The starting design is a nanobody modelled against RelE, the toxin of a bacterial toxin-antitoxin module. It sits across a helical face and a neighbouring strand of the target.

Target sequence: MKLEFSKNALKNLQKIPFSEHVKIQKKLDDLMTDPFLGKKLQGEFENLRSLKAWPYRILYTIEDNIILIYKISHRQGVYKS

Starting nanobody: DVQLVESGGGSVQAGGSLRLSCAASGKLSDNTAYGWFRQAPGKEREGVAAGAGLFGGKYYADSVKGRFTVSLDNAENTVYLQMNSLKPEDTALYYCAAGRLRYLYVLGPENYDYWGQGTQVTVSS

Co-folded model of the target and the binder:
């Protein structure tokens, strides 16, 4: 599987302290081993999956051989500290 | 394949400024890690400043934060390193690097498939 980031996901990472990226990286490594690890979301976002990387959440899709990271956000929406 | 050619190195007195340039032969994409590494005599090569894709964040070694700025001019396909308030300990051979973003720690070498030849920066007291 090949990992790719959307423009939005890259902008999200910019707002997350660099020291916190290791928490996200651990879950990205897990996705490379098991792309279906995240919970499939219902409704209008077909193929969108959610994976917790506490305190962050990774939204992603799987197409062909690509894991596309769509969004990475803090559960409480706070990136100021 | 991407070829990287550095320029802008030289000698400067402490407190001075230099701007390094790195021309890339191929297009750098939204998922390209790009940045600068340096190696001083007797030391291991270290990541200095890097960007995580065209629209992503920019990251710096603690030793250069607030003094160095990395940037990418996508129209000119050129990576820059602006170095201000230079210190003698910044003396090193500076390398430009680029590769597909796979690892969020962009100051490590694992993302970088392409490397330039290096340009010397010498800071005298």
């Amino acid at each position: 599987m090949k990992l790719e980031f959307s423009k939005n996901a890259l902008k999200n990472l910019q707002k997350i302290p660099f020291s916190e990226h290791v928490k996200i990286q651990k879950k990205l490594d897990d996705l490379m081993t098991d792309p279906f690890l995240g919970k499939k979301l219902q409704g209008e976002f077909e193929n969108l999956r959610s994976l917790k990387a506490w305190p962050y959440r990774i939204l992603y899709t799987i197409e062909d051989n690509i894991i596309l990271i769509y969004k990475i956000s803090h559960r409480q929406g706070v990136y100021k500290s | 394949d991407v070829q990287l050619v550095e320029s802008g190195g030289g000698s400067v007195q402490a407190g001075g400024s230099l701007r390094l340039s790195c021309a890339a032969s191929g297009k750098l994409s939204d998922n390209t890690a790009y940045g600068w590494f340096r190696q001083a005599p007797g030391k291991e090569r270290e990541g200095v400043a890097a960007g995580a894709g065209l629209f992503g964040g920019k990251y710096y070694a603690d030793s250069v934060k607030g003094r160095f700025t990395v940037s990418l001019d996508n129209a000119e396909n050129t990576v820059y390193l602006q170095m201000n308030s230079l210190k003698p300990e910044d003396t090193a051979l500076y390398y430009c690097a680029a590769g597909r973003l796979r690892y969020l720690y962009v100051l490590g070498p694992e993302n970088y498939d392409y490397w330039g030849q290096g340009t010397q920066v010498t800071v005298s007291s």

Numbering runs sequentially along each chain, without an antibody scheme. All structures and binding effects here are computed, and none is measured.

The binder's CDR3 places Leu104 among the target's Phe5, Leu13, His21, Ile24, Gln25 and Leu28, with a backbone hydrogen bond to Gln25. Beside it, Leu101 rests on target Phe5 and Tyr105 on target Phe18. From CDR1, Asn31 hydrogen-bonds to the Phe5 backbone, while Asp30 and CDR2's Phe55 lean on target Lys7. Every mutation below is in the binder.

What happens with Ala52 to Ser in CDR2 and Val106 to Ile in CDR3?

Prediction: The design ranks far lower than the start and has no reliable placement on the target. The original residues only graze target Leu10 and Phe18, respectively, so their contacts do not explain the drop.

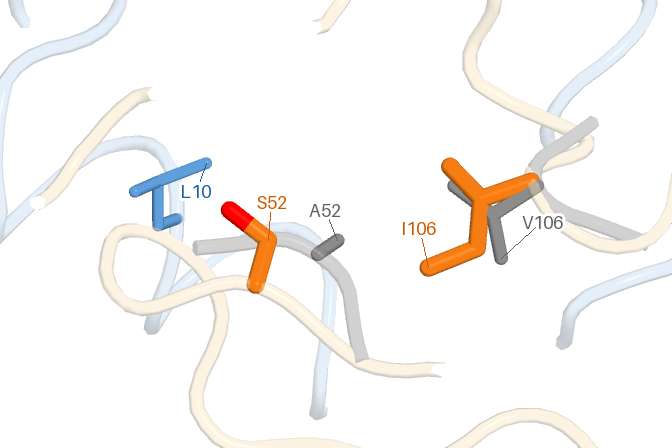
Ala52 to Ser and Val106 to Ile, overlaid on the earlier pose near target Leu10, with old side chains gray, new ones orange and target residues blue. Only one of the repeated predictions is pictured each time, with dashes for its possible hydrogen bonds; some don't hold up in repeat predictions, and the text doesn't count them.

How does the start respond to Phe55 to Ile and, in CDR3, Tyr103 to Ser?

Prediction: This design is superior by the score and becomes the running best. The binder shifts, and position 55 leaves target Lys7 for Leu10 and Leu13, natural partners for an aliphatic side chain. Ser103 makes only light contact. Binder Asp30 gains a salt bridge to Lys7, and Leu54 settles against Leu10 and Lys11. These gains seem to outweigh losing the Asn31 hydrogen bond, Leu104's contact with Leu28 and Tyr105's with Phe18.

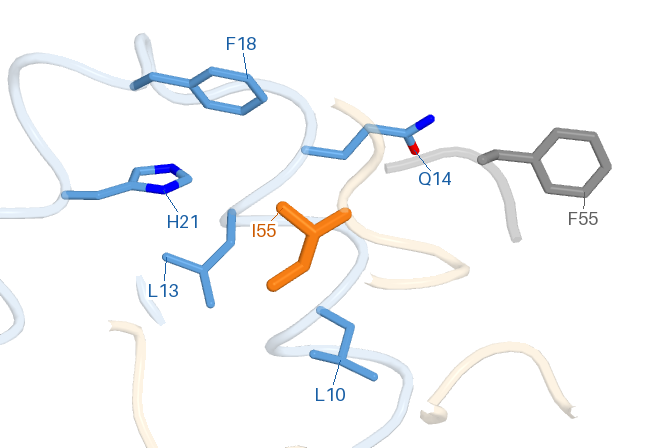
Phe55 to Ile near target Leu10, Leu13 and Phe18, with the old binder overlaid on the new pose.

What about Ile55 to Trp, Leu101 to Ala and Tyr105 to Ser?

Prediction: The design is predicted to bind much worse, and its pose is uncertain. Trp may crowd target Leu10 and Leu13, while Ala offers Phe5 less surface. Ser is probably too short to replace Tyr105, which in the running best lies against target Gln25 and hydrogen-bonds to Asp29.

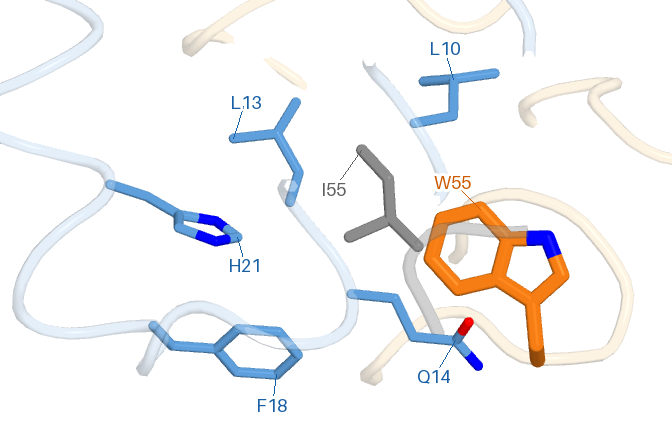
Ile55 to Trp, overlaid on the earlier pose near target Leu10, Leu13 and Phe18.

What comes of Leu54 to Thr with Leu101 to Val?

Prediction: The design ranks lower. Both shorter side chains keep a partner, Thr54 on target Leu10 and Val101 on Phe5, but position 54 no longer reaches Lys11. The salt bridge from binder Asp30 to Lys7 also disappears, as does Arg100's contact with target Glu4.

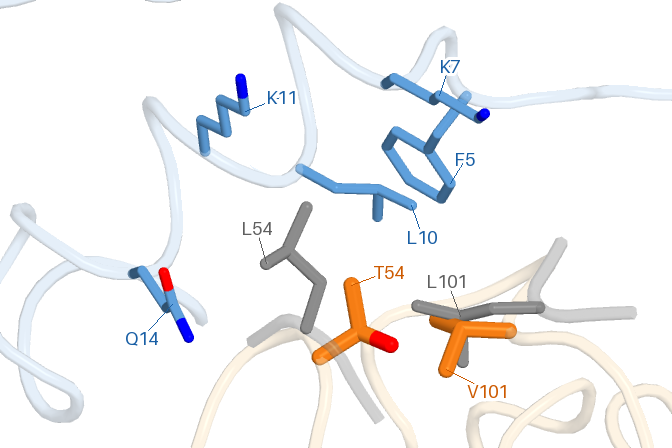
Leu54 to Thr and Leu101 to Val, with target Phe5, Leu10 and Lys11.

How do Gly56 to Tyr in CDR2 and Ser103 to Pro fare?

Prediction: The pair is computed to be strongly unfavorable, with no dependable pose. Gly56 has no steady partner, and Ser103 just brushes target Phe5 and Gln25. Replacing a flexible glycine or introducing a rigid proline could distort the loops.

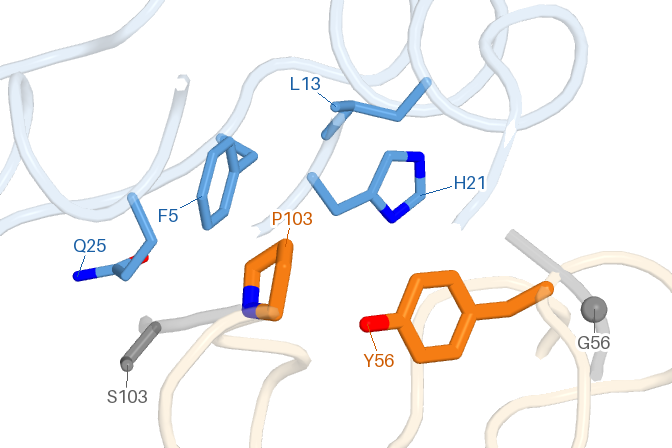
Ser103 to Pro and Gly56 to Tyr, overlaid on the earlier pose near target Phe5 and Gln25.

And Leu54 to Tyr with Ser103 to Ile?

Prediction: This design is far inferior by the score, and its placement is unresolved. Both mutations add bulk, one where Leu54 meets target Leu10 and Lys11, the other beside Phe5 and Gln25. Crowding at either site is plausible.

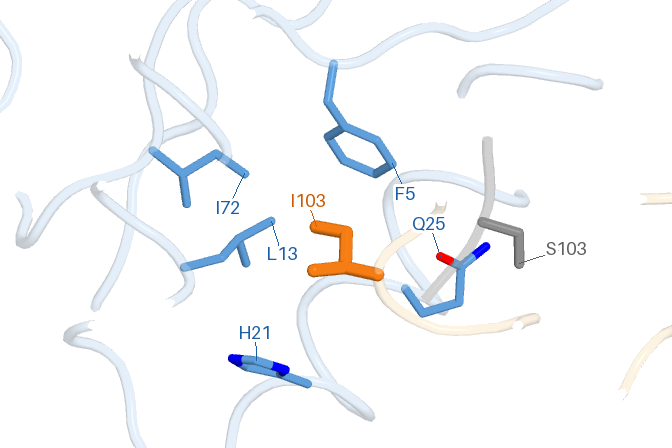
Ser103 to Ile, overlaid on the earlier pose near target Phe5, Gln25 and Ile72.

What follows from Asp30 to Ser, Leu54 to Phe and Ser103 to Asn?

Prediction: The design ranks much lower and lacks a trustworthy pose. Ser30 has no charge to pair with target Lys7, a likely cost, though the larger residues at 54 and 103 may contribute.

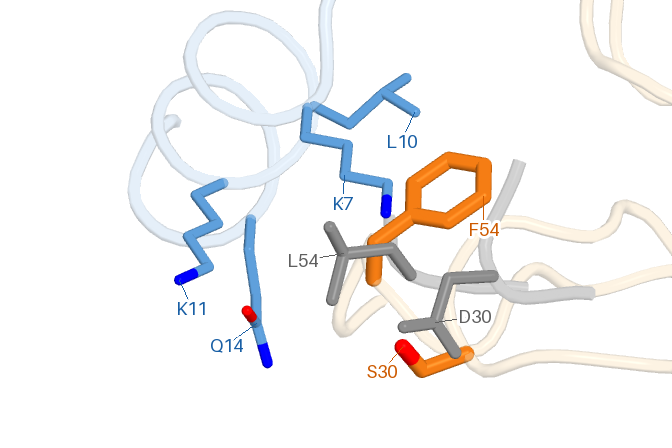
Leu54 to Phe and Asp30 to Ser, with target Lys7, Leu10 and Lys11.

What is the effect of Leu104 to Phe and Tyr105 to His?

Prediction: They are predicted to destabilize the complex greatly, leaving its arrangement in doubt. A rigid ring may not fit Leu104's place among target Phe5, Leu13 and Ile24, and the shorter His may miss Asp29.

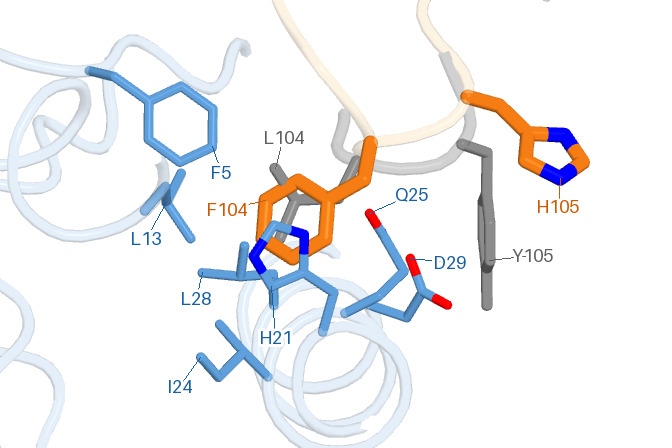
Leu104 to Phe and Tyr105 to His, with target Phe5, Leu13, Ile24 and Asp29.

How about Arg100 to Lys with Leu104 to Asn?

Prediction: The design ranks far lower, without a convincing pose. Lys preserves the positive charge near target Glu4. Asn looks like the greater liability, since it brings a polar amide to Leu104's largely hydrophobic site.

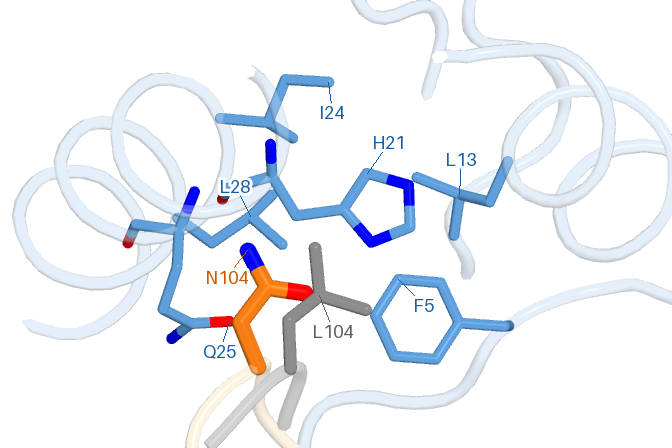
Leu104 to Asn, overlaid on the earlier pose near target Phe5, Leu13 and Ile24.

Where does Leu54 to Phe lead when paired with Tyr59 to Phe, also in CDR2?

Prediction: This design is predicted to bind worse. Phe54 keeps target Leu10 and gains a backbone hydrogen bond to Gln14, but gives up Lys11. Position 59 loses its faint contact with target Phe18 and His21, and binder Arg100 leaves Glu4.

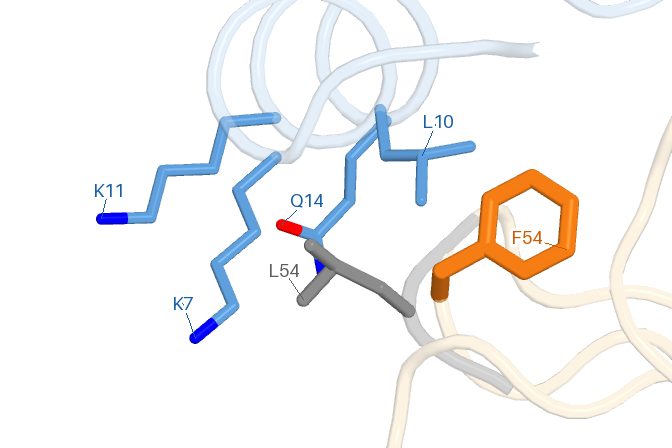
Leu54 to Phe, with target Leu10, Lys11 and Gln14.

What do Ser103 to Asn and Leu104 to Gly do?

Prediction: They are computed to be highly unfavorable, and no clear pose emerges. Gly removes the whole side chain lying between target Phe5, Leu13 and Ile24, which probably matters more than the change at the lightly engaged position 103.

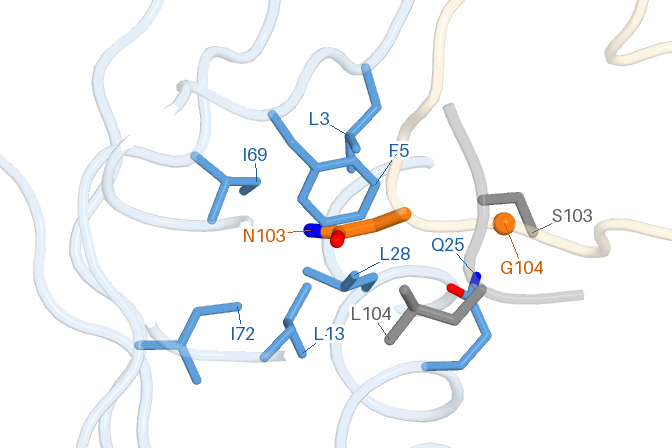
Leu104 to Gly and Ser103 to Asn, overlaid on the earlier pose near target Phe5, Leu13 and Leu28.

What if Asp30 to Arg joins Gly56 to Val and Leu101 to Ile?

Prediction: The design is much inferior by the score and cannot be placed with confidence. Arg30 would face target Lys7 with a like charge, replacing attraction with repulsion. The beta-branched residues could also strain the loop at 56 or alter the fit against target Phe5 at 101.

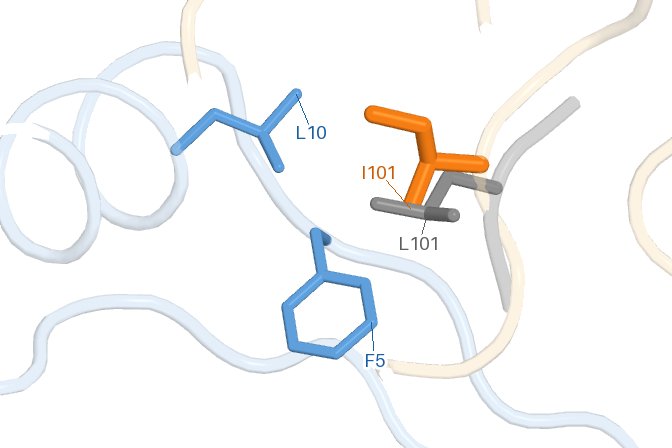
Leu101 to Ile, with target Phe5 and Leu10.

How does the complex respond to Asn31 to Asp and Tyr105 to Arg?

Prediction: The pair is predicted to stabilize it, and both mutations are carried forward. Arg105 keeps the contact with target Gln25 and turns the hydrogen bond to Asp29 into a salt bridge, while binder Leu104 regains Leu28. Position 31 only skims target Leu10 before and after, so the new charge pair is the likelier cause.

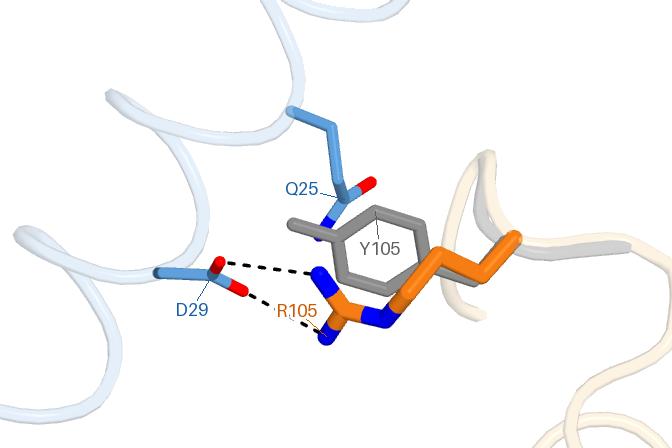
Tyr105 to Arg, with target Gln25 and Asp29.

What about Leu54 to Phe with Arg105 to Lys?

Prediction: The design ranks far below the new running best. Lys105 retains both the Gln25 contact and the salt bridge to target Asp29, while Phe54 holds Leu10 but again loses Lys11. That loss hardly explains so large a drop.

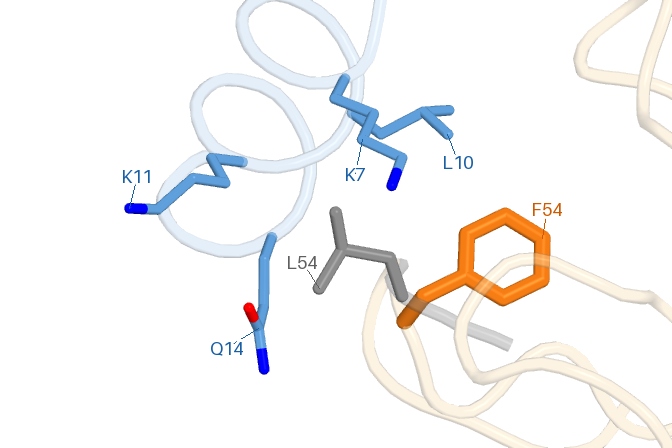
Leu54 to Phe, with target Lys7, Leu10 and Lys11.

What results from Leu101 to Tyr and Arg105 to Gly?

Prediction: The design is predicted to bind far worse, and its position is uncertain. Gly can neither pair with target Asp29 nor lie along Gln25, and Tyr puts a larger group against Phe5.

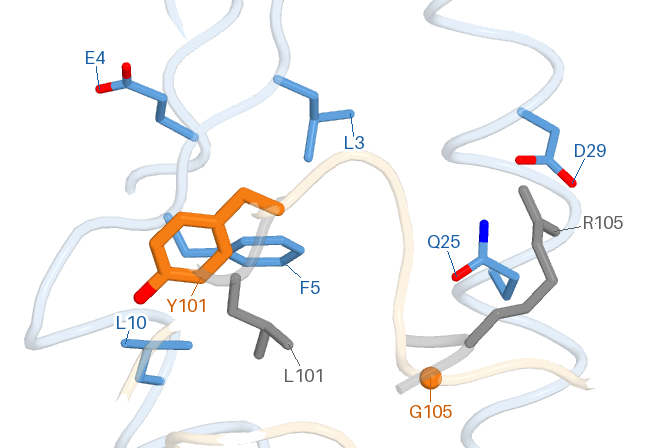
Leu101 to Tyr and Arg105 to Gly, with target Phe5, Gln25 and Asp29.

How do Leu54 to Ile and Gly57 to Asp, both in CDR2, compare?

Prediction: The design is inferior by the score. Ile54 keeps target Leu10 and Lys11 and adds Gln14, including a backbone hydrogen bond. Asp57 presses on target Phe18, which Gly57 only grazes. However, binder Ile55 loses Leu10, and a carboxylate may be a poor partner for a hydrophobic ring.

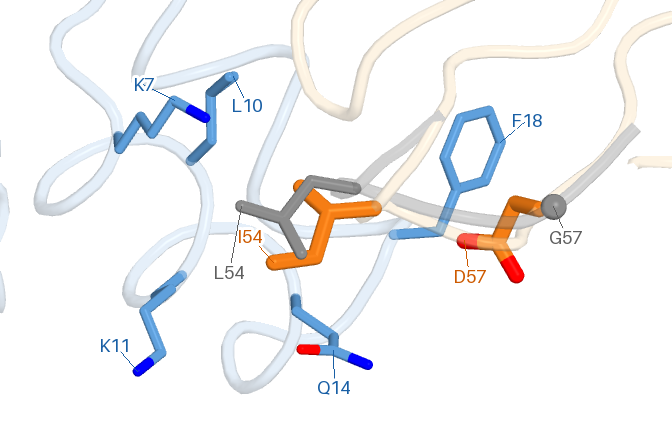
Leu54 to Ile and Gly57 to Asp, with target Leu10, Gln14 and Phe18.

What happens with Ile55 to Val, Leu101 to Tyr and, in CDR3, Arg102 to Trp?

Prediction: The design ranks much lower. The binder shifts, with Val55 trading target Leu13 for Lys7 and Leu54 coming off Leu10. Tyr101 spans target Phe5 and Leu10, while Trp102, like Arg, just brushes Leu3 and Phe5. Gains elsewhere, including a hydrogen bond from binder Arg100 to the Leu3 backbone, apparently cannot offset the disturbed CDR2 fit.

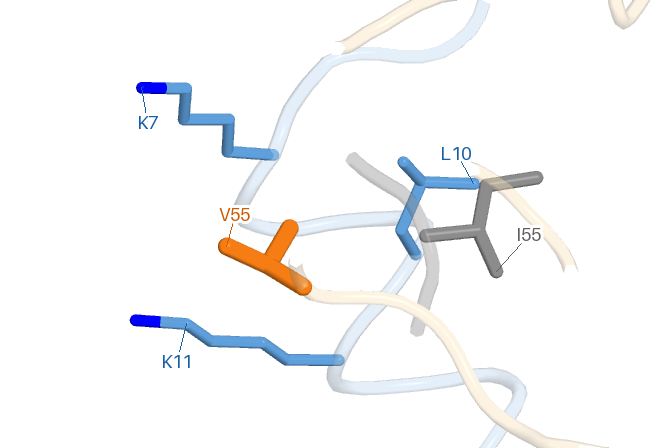
Ile55 to Val near target Lys7, Leu10 and Lys11, with the old binder overlaid on the new pose.

And Gly56 to Ser with Arg102 to Leu?

Prediction: The pair is computed to be very unfavorable. Position 56 swaps a light touch on target Phe18 for one on Gln14, position 102 still skims Leu3 and Phe5, and binder Tyr59 gains a hydrogen bond to His21. These contacts leave the result unexplained.

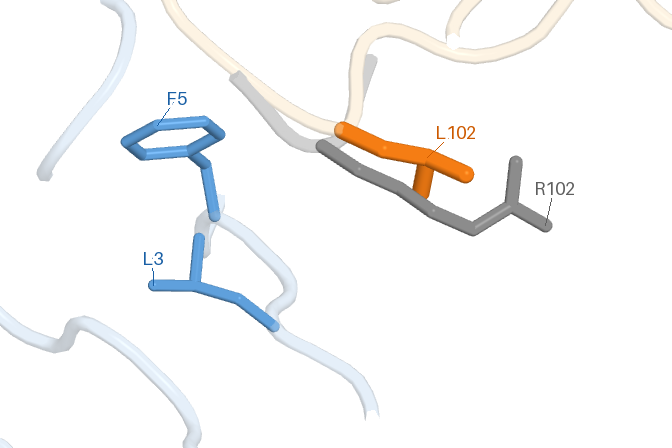
Arg102 to Leu, with target Leu3 and Phe5.

What comes of Ser29 to Pro in CDR1, Gly57 to Lys and Val106 to Tyr?

Prediction: The design ranks higher, and all three mutations stay. Lys57 hydrogen-bonds to the backbone of target Gln14 and Ile16, where a helix gives way to a loop and carbonyls can welcome an amine. Tyr106 lies against target Phe18 and His21 and hydrogen-bonds to the latter, whereas Val had no steady partner. Position 29 stays off the interface. The individual contributions cannot be separated.

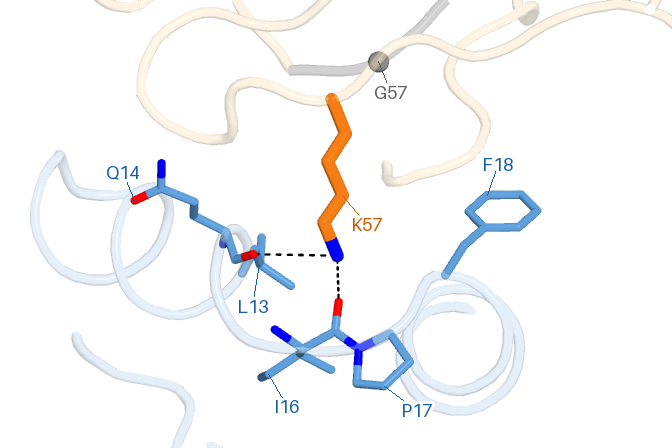
Gly57 to Lys, with target Gln14, Ile16 and Phe18.

This last design is the overall best, predicted to bind far better than the start and with a confidently modelled interface. It carries Ser29 to Pro, Asn31 to Asp, Phe55 to Ile, Gly57 to Lys, Tyr103 to Ser, Tyr105 to Arg and Val106 to Tyr.

Final nanobody: DVQLVESGGGSVQAGGSLRLSCAASGKLPDDTAYGWFRQAPGKEREGVAAGAGLIGKKYYADSVKGRFTVSLDNAENTVYLQMNSLKPEDTALYYCAAGRLRSLRYLGPENYDYWGQGTQVTVSS

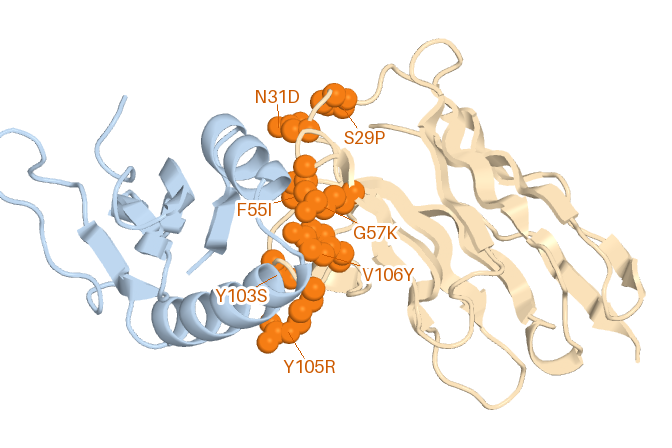
The final complex, with the target pale blue, the binder pale orange and side chains that differ from the start as orange spheres.

For this target, the predictions favor an aliphatic core: binder Leu104 among target Phe5, Leu13, Ile24 and Leu28, Leu101 on Phe5, and Leu54 and Ile55 along the helix bearing Leu10. Around it they favor matched polar partners, with Asp30 facing target Lys7, Arg105 facing Asp29 and Lys57 reaching the backbone of Gln14 and Ile16. Tyr106 supplies a ring and a hydrogen bond at target Phe18 and His21.

The predictions argue against resizing the core residues or making them polar, removing either salt bridge, replacing Gly56, or enlarging Ser103. Because the mutations always come in groups, these preferences are inferences from combinations.